Mutating a minibinder against a NUDIX hydrolase

The target is a NUDIX hydrolase from Alphaproteobacteria.

Target sequence: MDKLPLKKVARKAGPGTQFAALCYRRRKGKDHEILLVTTRGTGRWIPPKGWPMKGVSPDKAAAREAWEEAGVVGEVHEVSLGRYSYTREASGDGKGSQEAYIFPLEVLELATTFKEKGQRKVRWFSPRKAAMLVREPKLKKIIRDFDPAKLS

Starting binder: VDLDRLRNLTRDPEGKVPASVILKFLERKGWKLELDLAKEFMREKGYPQKGYRFNEEQMEELRDYLKEKSQ

Predicted structure:
Amino acid sequence: MDKLPLKKVARKAGPGTQFAALCYRRRKGKDHEILLVTTRGTGRWIPPKGWPMKGVSPDKAAAREAWEEAGVVGEVHEVSLGRYSYTREASGDGKGSQEAYIFPLEVLELATTFKEKGQRKVRWFSPRKAAMLVREPKLKKIIRDFDPAKLS
Amino acid sequence: VDLDRLRNLTRDPEGKVPASVILKFLERKGWKLELDLAKEFMREKGYPQKGYRFNEEQMEELRDYLKEKSQ
Repeated sequence: MDKLPLKKVARKAGPGTQFAALCYRRRKGKDHEILLVTTRGTGRWIPPKGWPMKGVSPDKAAAREAWEEAGVVGEVHEVSLGRYSYTREASGDGKGSQEAYIFPLEVLELATTFKEKGQRKVRWFSPRKAAMLVREPKLKKIIRDFDPAKLS
Repeated sequence: VDLDRLRNLTRDPEGKVPASVILKFLERKGWKLELDLAKEFMREKGYPQKGYRFNEEQMEELRDYLKEKSQ
């Protein structure tokens, strides 16, 4: 698993880069679950993600988007799990390939009010199911390889 | 115990952290002493465990309290 320190992500992020949160919850005696949201246009399952924010580190930007899109509240981890490419249609930006860096975010609570409430479906999935639902090959691998027990 | 991780809890649009989330974080980490101390801090300050949100100053005060009392 190729972990990327926050400083490296910030240095390598260019125009067209987004920051995503791999939202997860631990369950006593059970496998973890992954939270995904639907895109507002095509209804595809994705991790919450958004654009860089001035004065906000990439991990905190990912956490803020997770709150706004899914009501996710918890602890974001500053080491990225990697980068994946996605097509513009889900992002609503210009044409061509876009990139996102994804950070683990342990969900502790789901807010009852948040910016995009009612605009997206929000659901928990097993890691295997989440990997099947997302479209991006590198994101599938990140989800399959993710082990929250290995976060320090 | 790495109490600086309290700085990585999600902030709401007003820059605040729910008291309930702080307690769930400490509980989830298995930091039982710090959990009990946080509840004591909240009781002594008059901060409810439900419906109350900590601003950045209060978060730093809590972090300092926990570091001091747990050493």

Every structure and binding outcome below came from computation, and none was measured.

Round 1 was T10->W, and the computed result was weaker binding. In a binder loop, T10 had rested against target W67 and V73 and hydrogen bonded to the backbone of target G74. Tryptophan kept the packing and the main-chain pairing with G74, but lost the bond that threonine's hydroxyl presumably made. Binder S20 also lost its hydrogen bond to target E109. Extra bulk seemed a poor trade for a small, well-placed polar group, and the starting design remained the template.

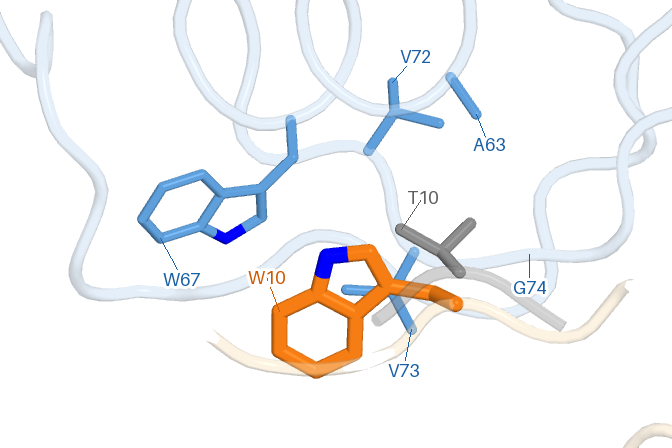
T10->W near target W67, V73 and G74, with the old side chain gray, the new one orange and target residues blue. Dashes in these pictures mark polar contacts in a single prediction; only those that persist from model to model count as bonds in the text.

Round 2 combined S20->A and F25->I in the binder's second helix, and predicted binding deteriorated relative to the template. Alanine could not make serine's hydrogen bond to target E109. Isoleucine still touched target E75 and L108, as phenylalanine had, but binder K29 lost its salt bridge to target E106. Either mutation could have been responsible, and neither was kept.

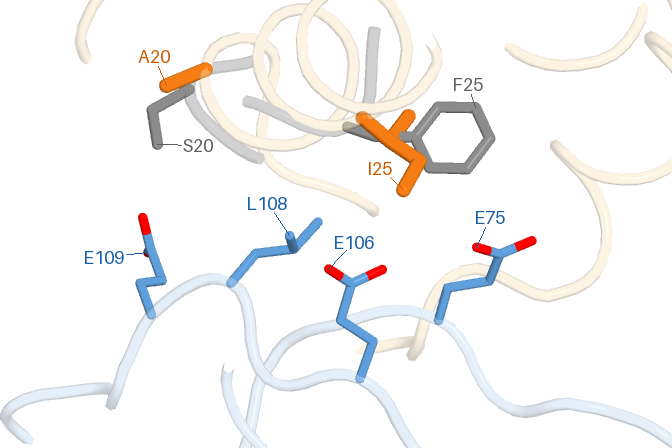
S20->A and F25->I, with target E75, E106, L108 and E109.

In round 3, putting T10->I into the binder was expected to make binding weaker. The complex could not be modelled with confidence, so there were no new contacts to compare. Isoleucine is branched like threonine but has no hydroxyl to offer target G74. Tryptophan lacks one too, which suggested that the hydroxyl mattered. T10 stayed.

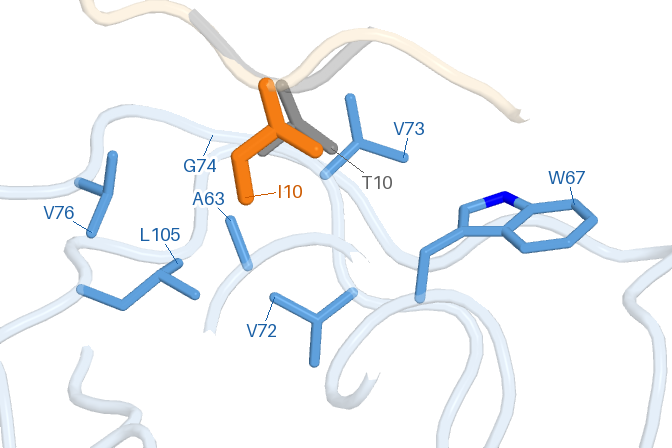
T10->I, with nearby target residues including W67, V73 and G74.

Round 4 tried L9->Y, and predicted affinity went sharply down. This loop leucine had lain against target E75, right between binder N8 and T10, whose backbones paired with a target strand. The tyrosine variant gave no reliable binding geometry. A larger, stiffer ring may have disturbed that pairing, though this was only a guess. L9 was retained.

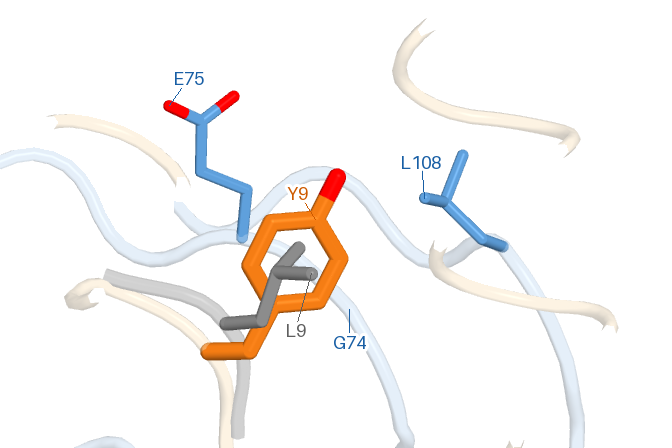
L9->Y beside target G74, E75 and L108.

In round 5, the variant with P18->R and L62->V was predicted to bind better than the template. Proline, in the loop before the second helix, had only grazed target V73 and E109, whereas arginine formed a salt bridge with E109. Position 62, in the fourth helix, made no lasting target contact with either side chain. The gain came despite binder S20 losing its bond to E109 and F25 leaving target L108. The new charge pair was the likelier cause, but the mutations were not separated, and both entered the template.

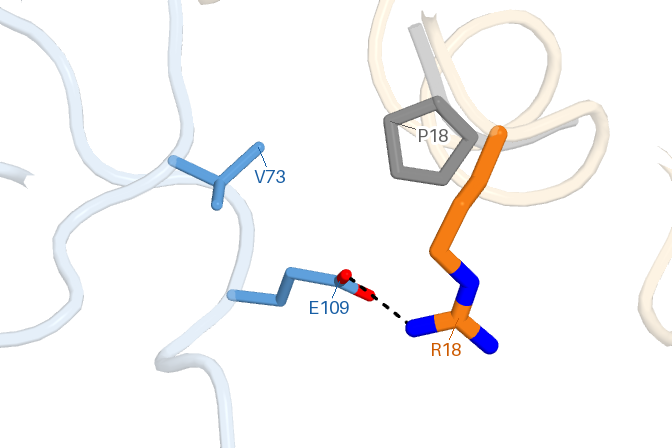
P18->R next to target V73 and E109.

Round 6 made the mutant R18->V, with diminished binding in the model. Valine, short and uncharged, lost the salt bridge to target E109 and found no other stable contact. Since V62 was present in both designs, this supported the idea that arginine itself contributed, and R18 stayed.

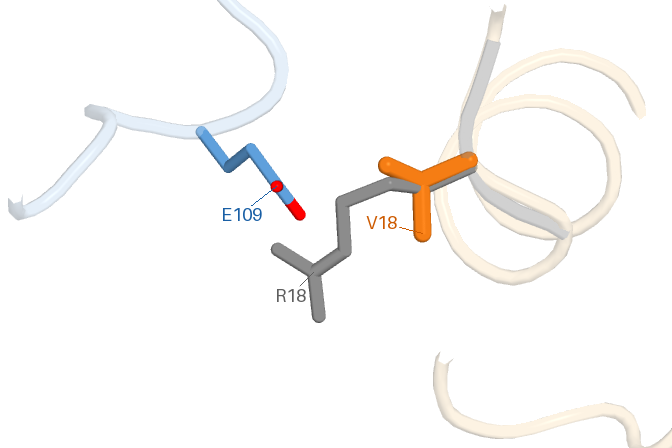
R18->V with target E109.

For R7->H in round 7, the calculation gave essentially unaltered binding. Arginine at this spot in the first helix had only brushed target K60, and histidine did the same. Trading one marginal contact for another apparently mattered little, and the template was left alone.

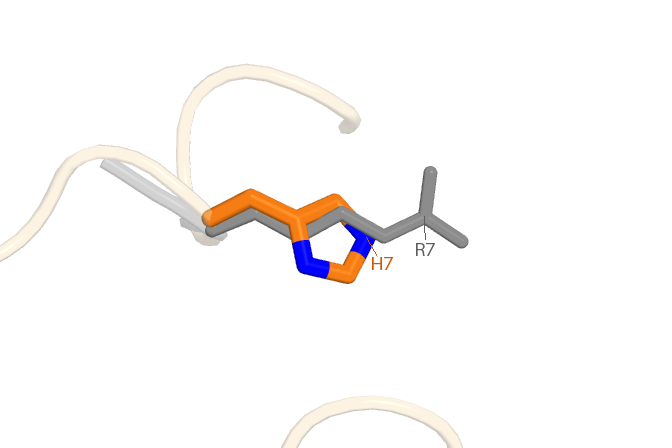
R7->H, with no target residue close enough to draw.

Round 8 tested R7->K, and predicted binding improved on the template. Instead of brushing target K60, lysine made a salt bridge with target E78. Binder N8 also gained a hydrogen bond to E78, and binder K24 settled against target L108. Arginine carries the same charge, so the difference probably lay in geometry, with lysine's compact amino group fitting beside E78 where the broad guanidinium had not. K7 was carried forward.

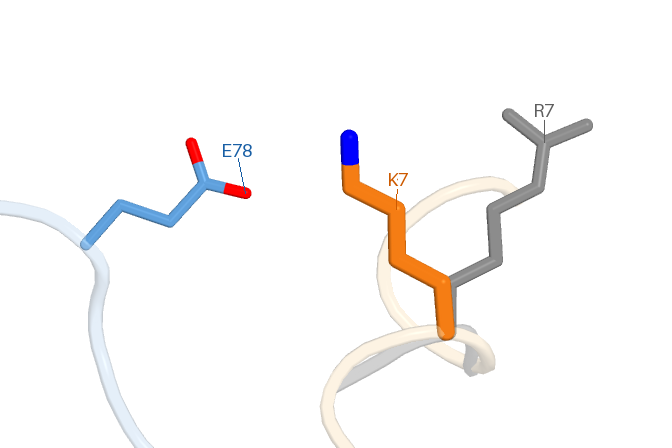
R7->K with target E78.

Round 9 added K7->R and K24->Y together, which the model said should weaken binding. The return to arginine removed the salt bridge with target E78, and binder N8 lost its bond there too. In the second helix, tyrosine still leaned on target L108 but could not replace lysine's salt bridge to target E109. Small gains, from binder R5 to target S152 and binder F25 to L108, evidently did not compensate. This round could not divide the blame between the mutations, and both were dropped.

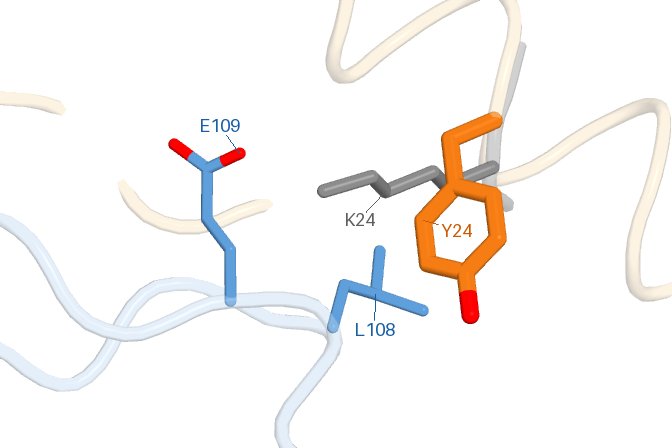
K24->Y near target L108 and E109.

Round 10 was K50->D, and predicted affinity stayed about flat. Neither side chain at this binder loop position held a contact with the target. Binder T10 stopped packing against target W67, at no evident cost. The mutation was not adopted.

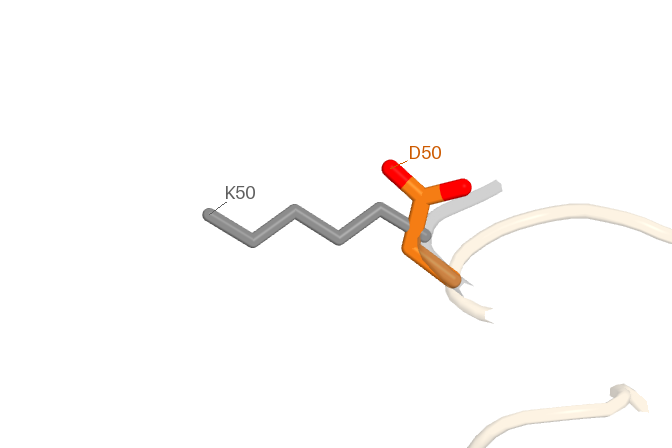
K50->D, with no target residue near enough to show.

In round 11, the K67->E variant performed worse than the template in the prediction. This position in the binder's fourth helix had no persistent target contact before or after. Binder K29 did lose its salt bridge to target E106, but the contacts did not reveal how a charge reversal elsewhere would cause that. K67 was kept.

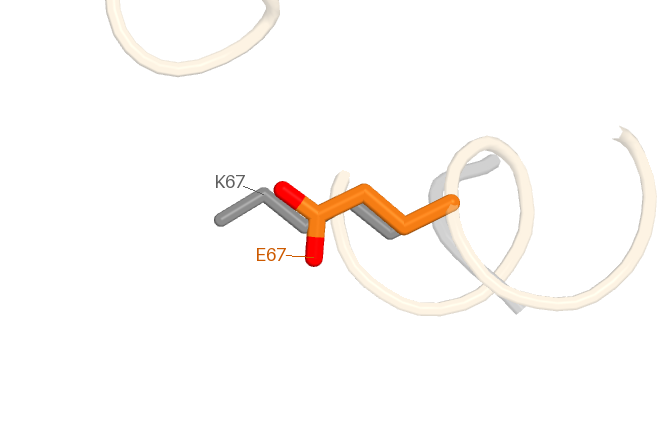
Binder K67->E, with no target residue within drawing range.

Round 12 produced the mutant K32->D, and its modelled binding was enhanced. Position 32, in the third helix, did not engage the target as either lysine or aspartate. The only contact change was binder T10 losing its packing on target W67, as had happened with K50->D, so the contacts did not explain the gain. D32 joined the template.

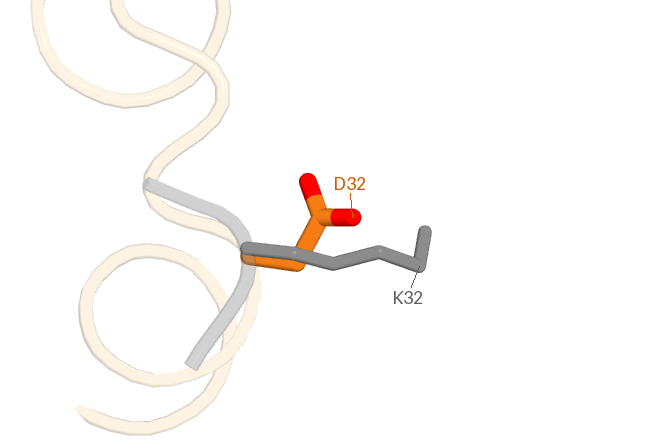
K32->D, with no target residue close enough to appear.

Round 13 brought K24->V, which was computed to bind more weakly. Lysine had done two jobs, laying its hydrocarbon stem on target L108 and pairing its charged tip with target E109. Valine managed only the first. Binder F25 regained contact with L108, but binder R28 lost its salt bridge to target E106. Hydrophobic contact alone appeared insufficient here, and valine also tends to suit a helix less well. The template kept K24.

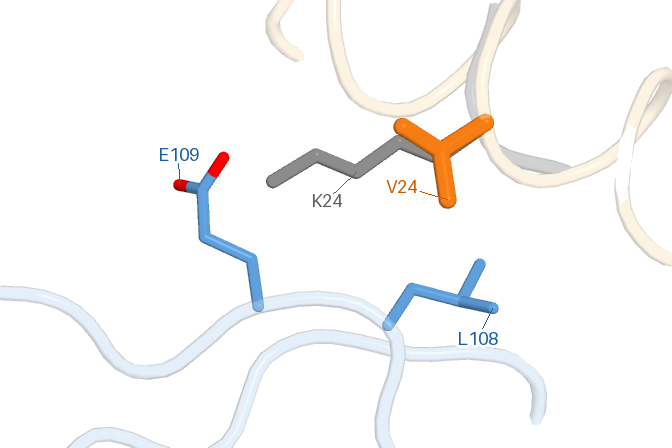
K24->V beside target L108 and E109.

With E14->D in round 14, predicted binding fell below the template's. Neither acid at this binder loop position had a steady hold on the target, and no other contacts shifted, leaving the loss unexplained. Shortening the side chain might have affected the loop's own shape. E14 remained.

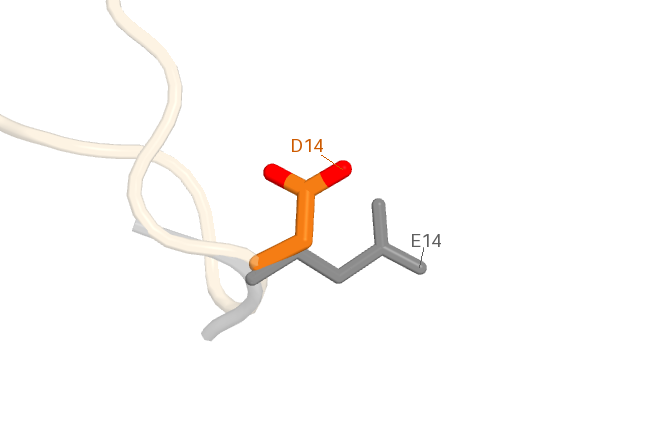
E14->D, with no target residue in range to draw.

Round 15 introduced K24->Y on its own, and binding was expected to be much weaker. The model found no dependable placement for the binder. Like valine, tyrosine lacks the charge that lysine had offered target E109, and its ring may also have been awkward beside target L108. This showed that the mutation could hurt the prediction without K7->R, although the template now also carried D32. It was discarded.

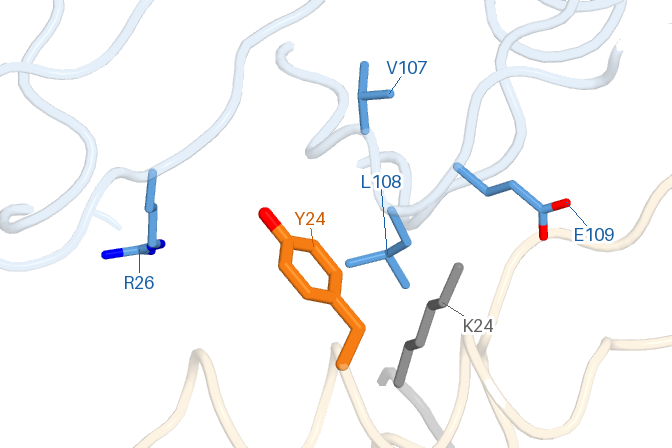
K24->Y with target R26, V107, L108 and E109.

Round 16 tried F25->L, and computed affinity went down. In the template, this second-helix phenylalanine rested on target E75. Leucine touched both E75 and target L108, and binder R5 gained packing on E75. However, binder K7 lost its salt bridge to target E78, and binder K24 came off L108. Given that isoleucine had also been part of a losing variant, the aromatic ring may have helped seat the binder for those other contacts. F25 was retained.

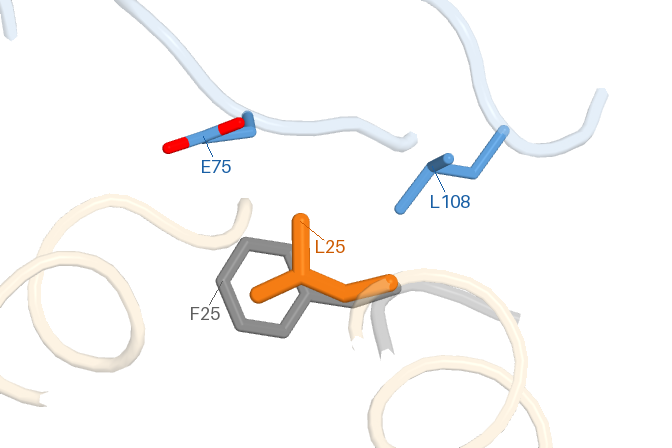
F25->L near target E75 and L108.

In round 17, the K24->R variant was predicted to perform on par with the template. Arginine preserved both the packing on target L108 and the salt bridge to target E109, and its added hydrogen bond to the L108 backbone brought no clear benefit. Set beside valine and tyrosine, this suggested that position 24 needed a long, positively charged side chain. The template kept lysine.

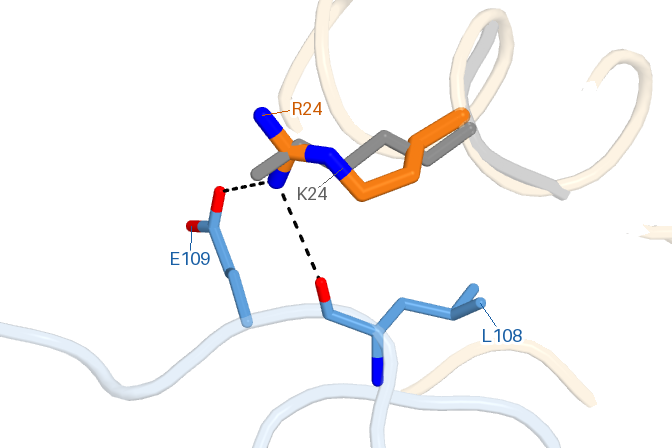
K24->R alongside target L108 and E109.

The best design overall was the round 12 template, carrying R7->K, P18->R, K32->D and L62->V. It was predicted to bind far better than the starting design, with a confidently modelled interface.

Final binder: VDLDRLKNLTRDPEGKVRASVILKFLERKGWDLELDLAKEFMREKGYPQKGYRFNEEQMEEVRDYLKEKSQ

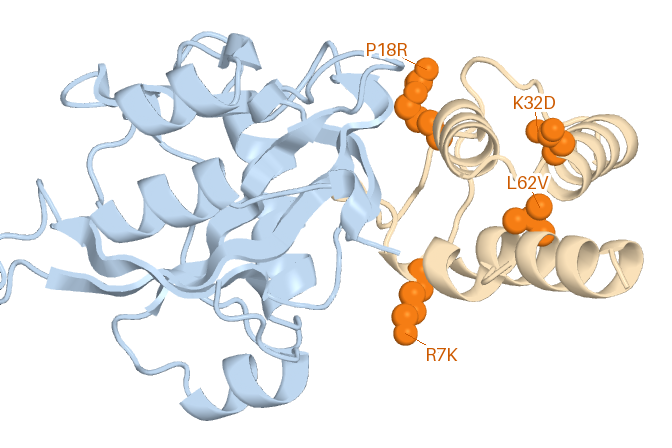
The final complex, with the target pale blue, the binder pale orange and side chains that differ from the start as orange spheres.

Taken together, the predictions favored a binder that paired its backbone with the target's strand at G74 and V76 and set positive charges against the surrounding glutamates. Binder N8 and T10 made the backbone pairing. Position 10 did best as threonine, probably for its hydroxyl, and position 9 did better as leucine than as tyrosine. For the charge pairs, the model favored lysine specifically at binder position 7 for target E78, arginine at 18 for target E109, and lysine or arginine at 24 for E109 and L108. Phenylalanine was preferred at 25, against target E75.

The rest of the interface was never mutated, so its preferences went untested. Binder R5 and K29 paired with target E75, R28 paired with target E106 despite the nearby target R26, P13 lay against target W67, and V21 against target V73 and E109.

The predictions argued against bulkier replacements at binder positions 9 and 10, uncharged side chains at 18 and 24, and swapping the ring at 25 for an aliphatic group. Away from the interface, acidic substitutions helped, hurt or did nothing in the model, so they offered no general rule.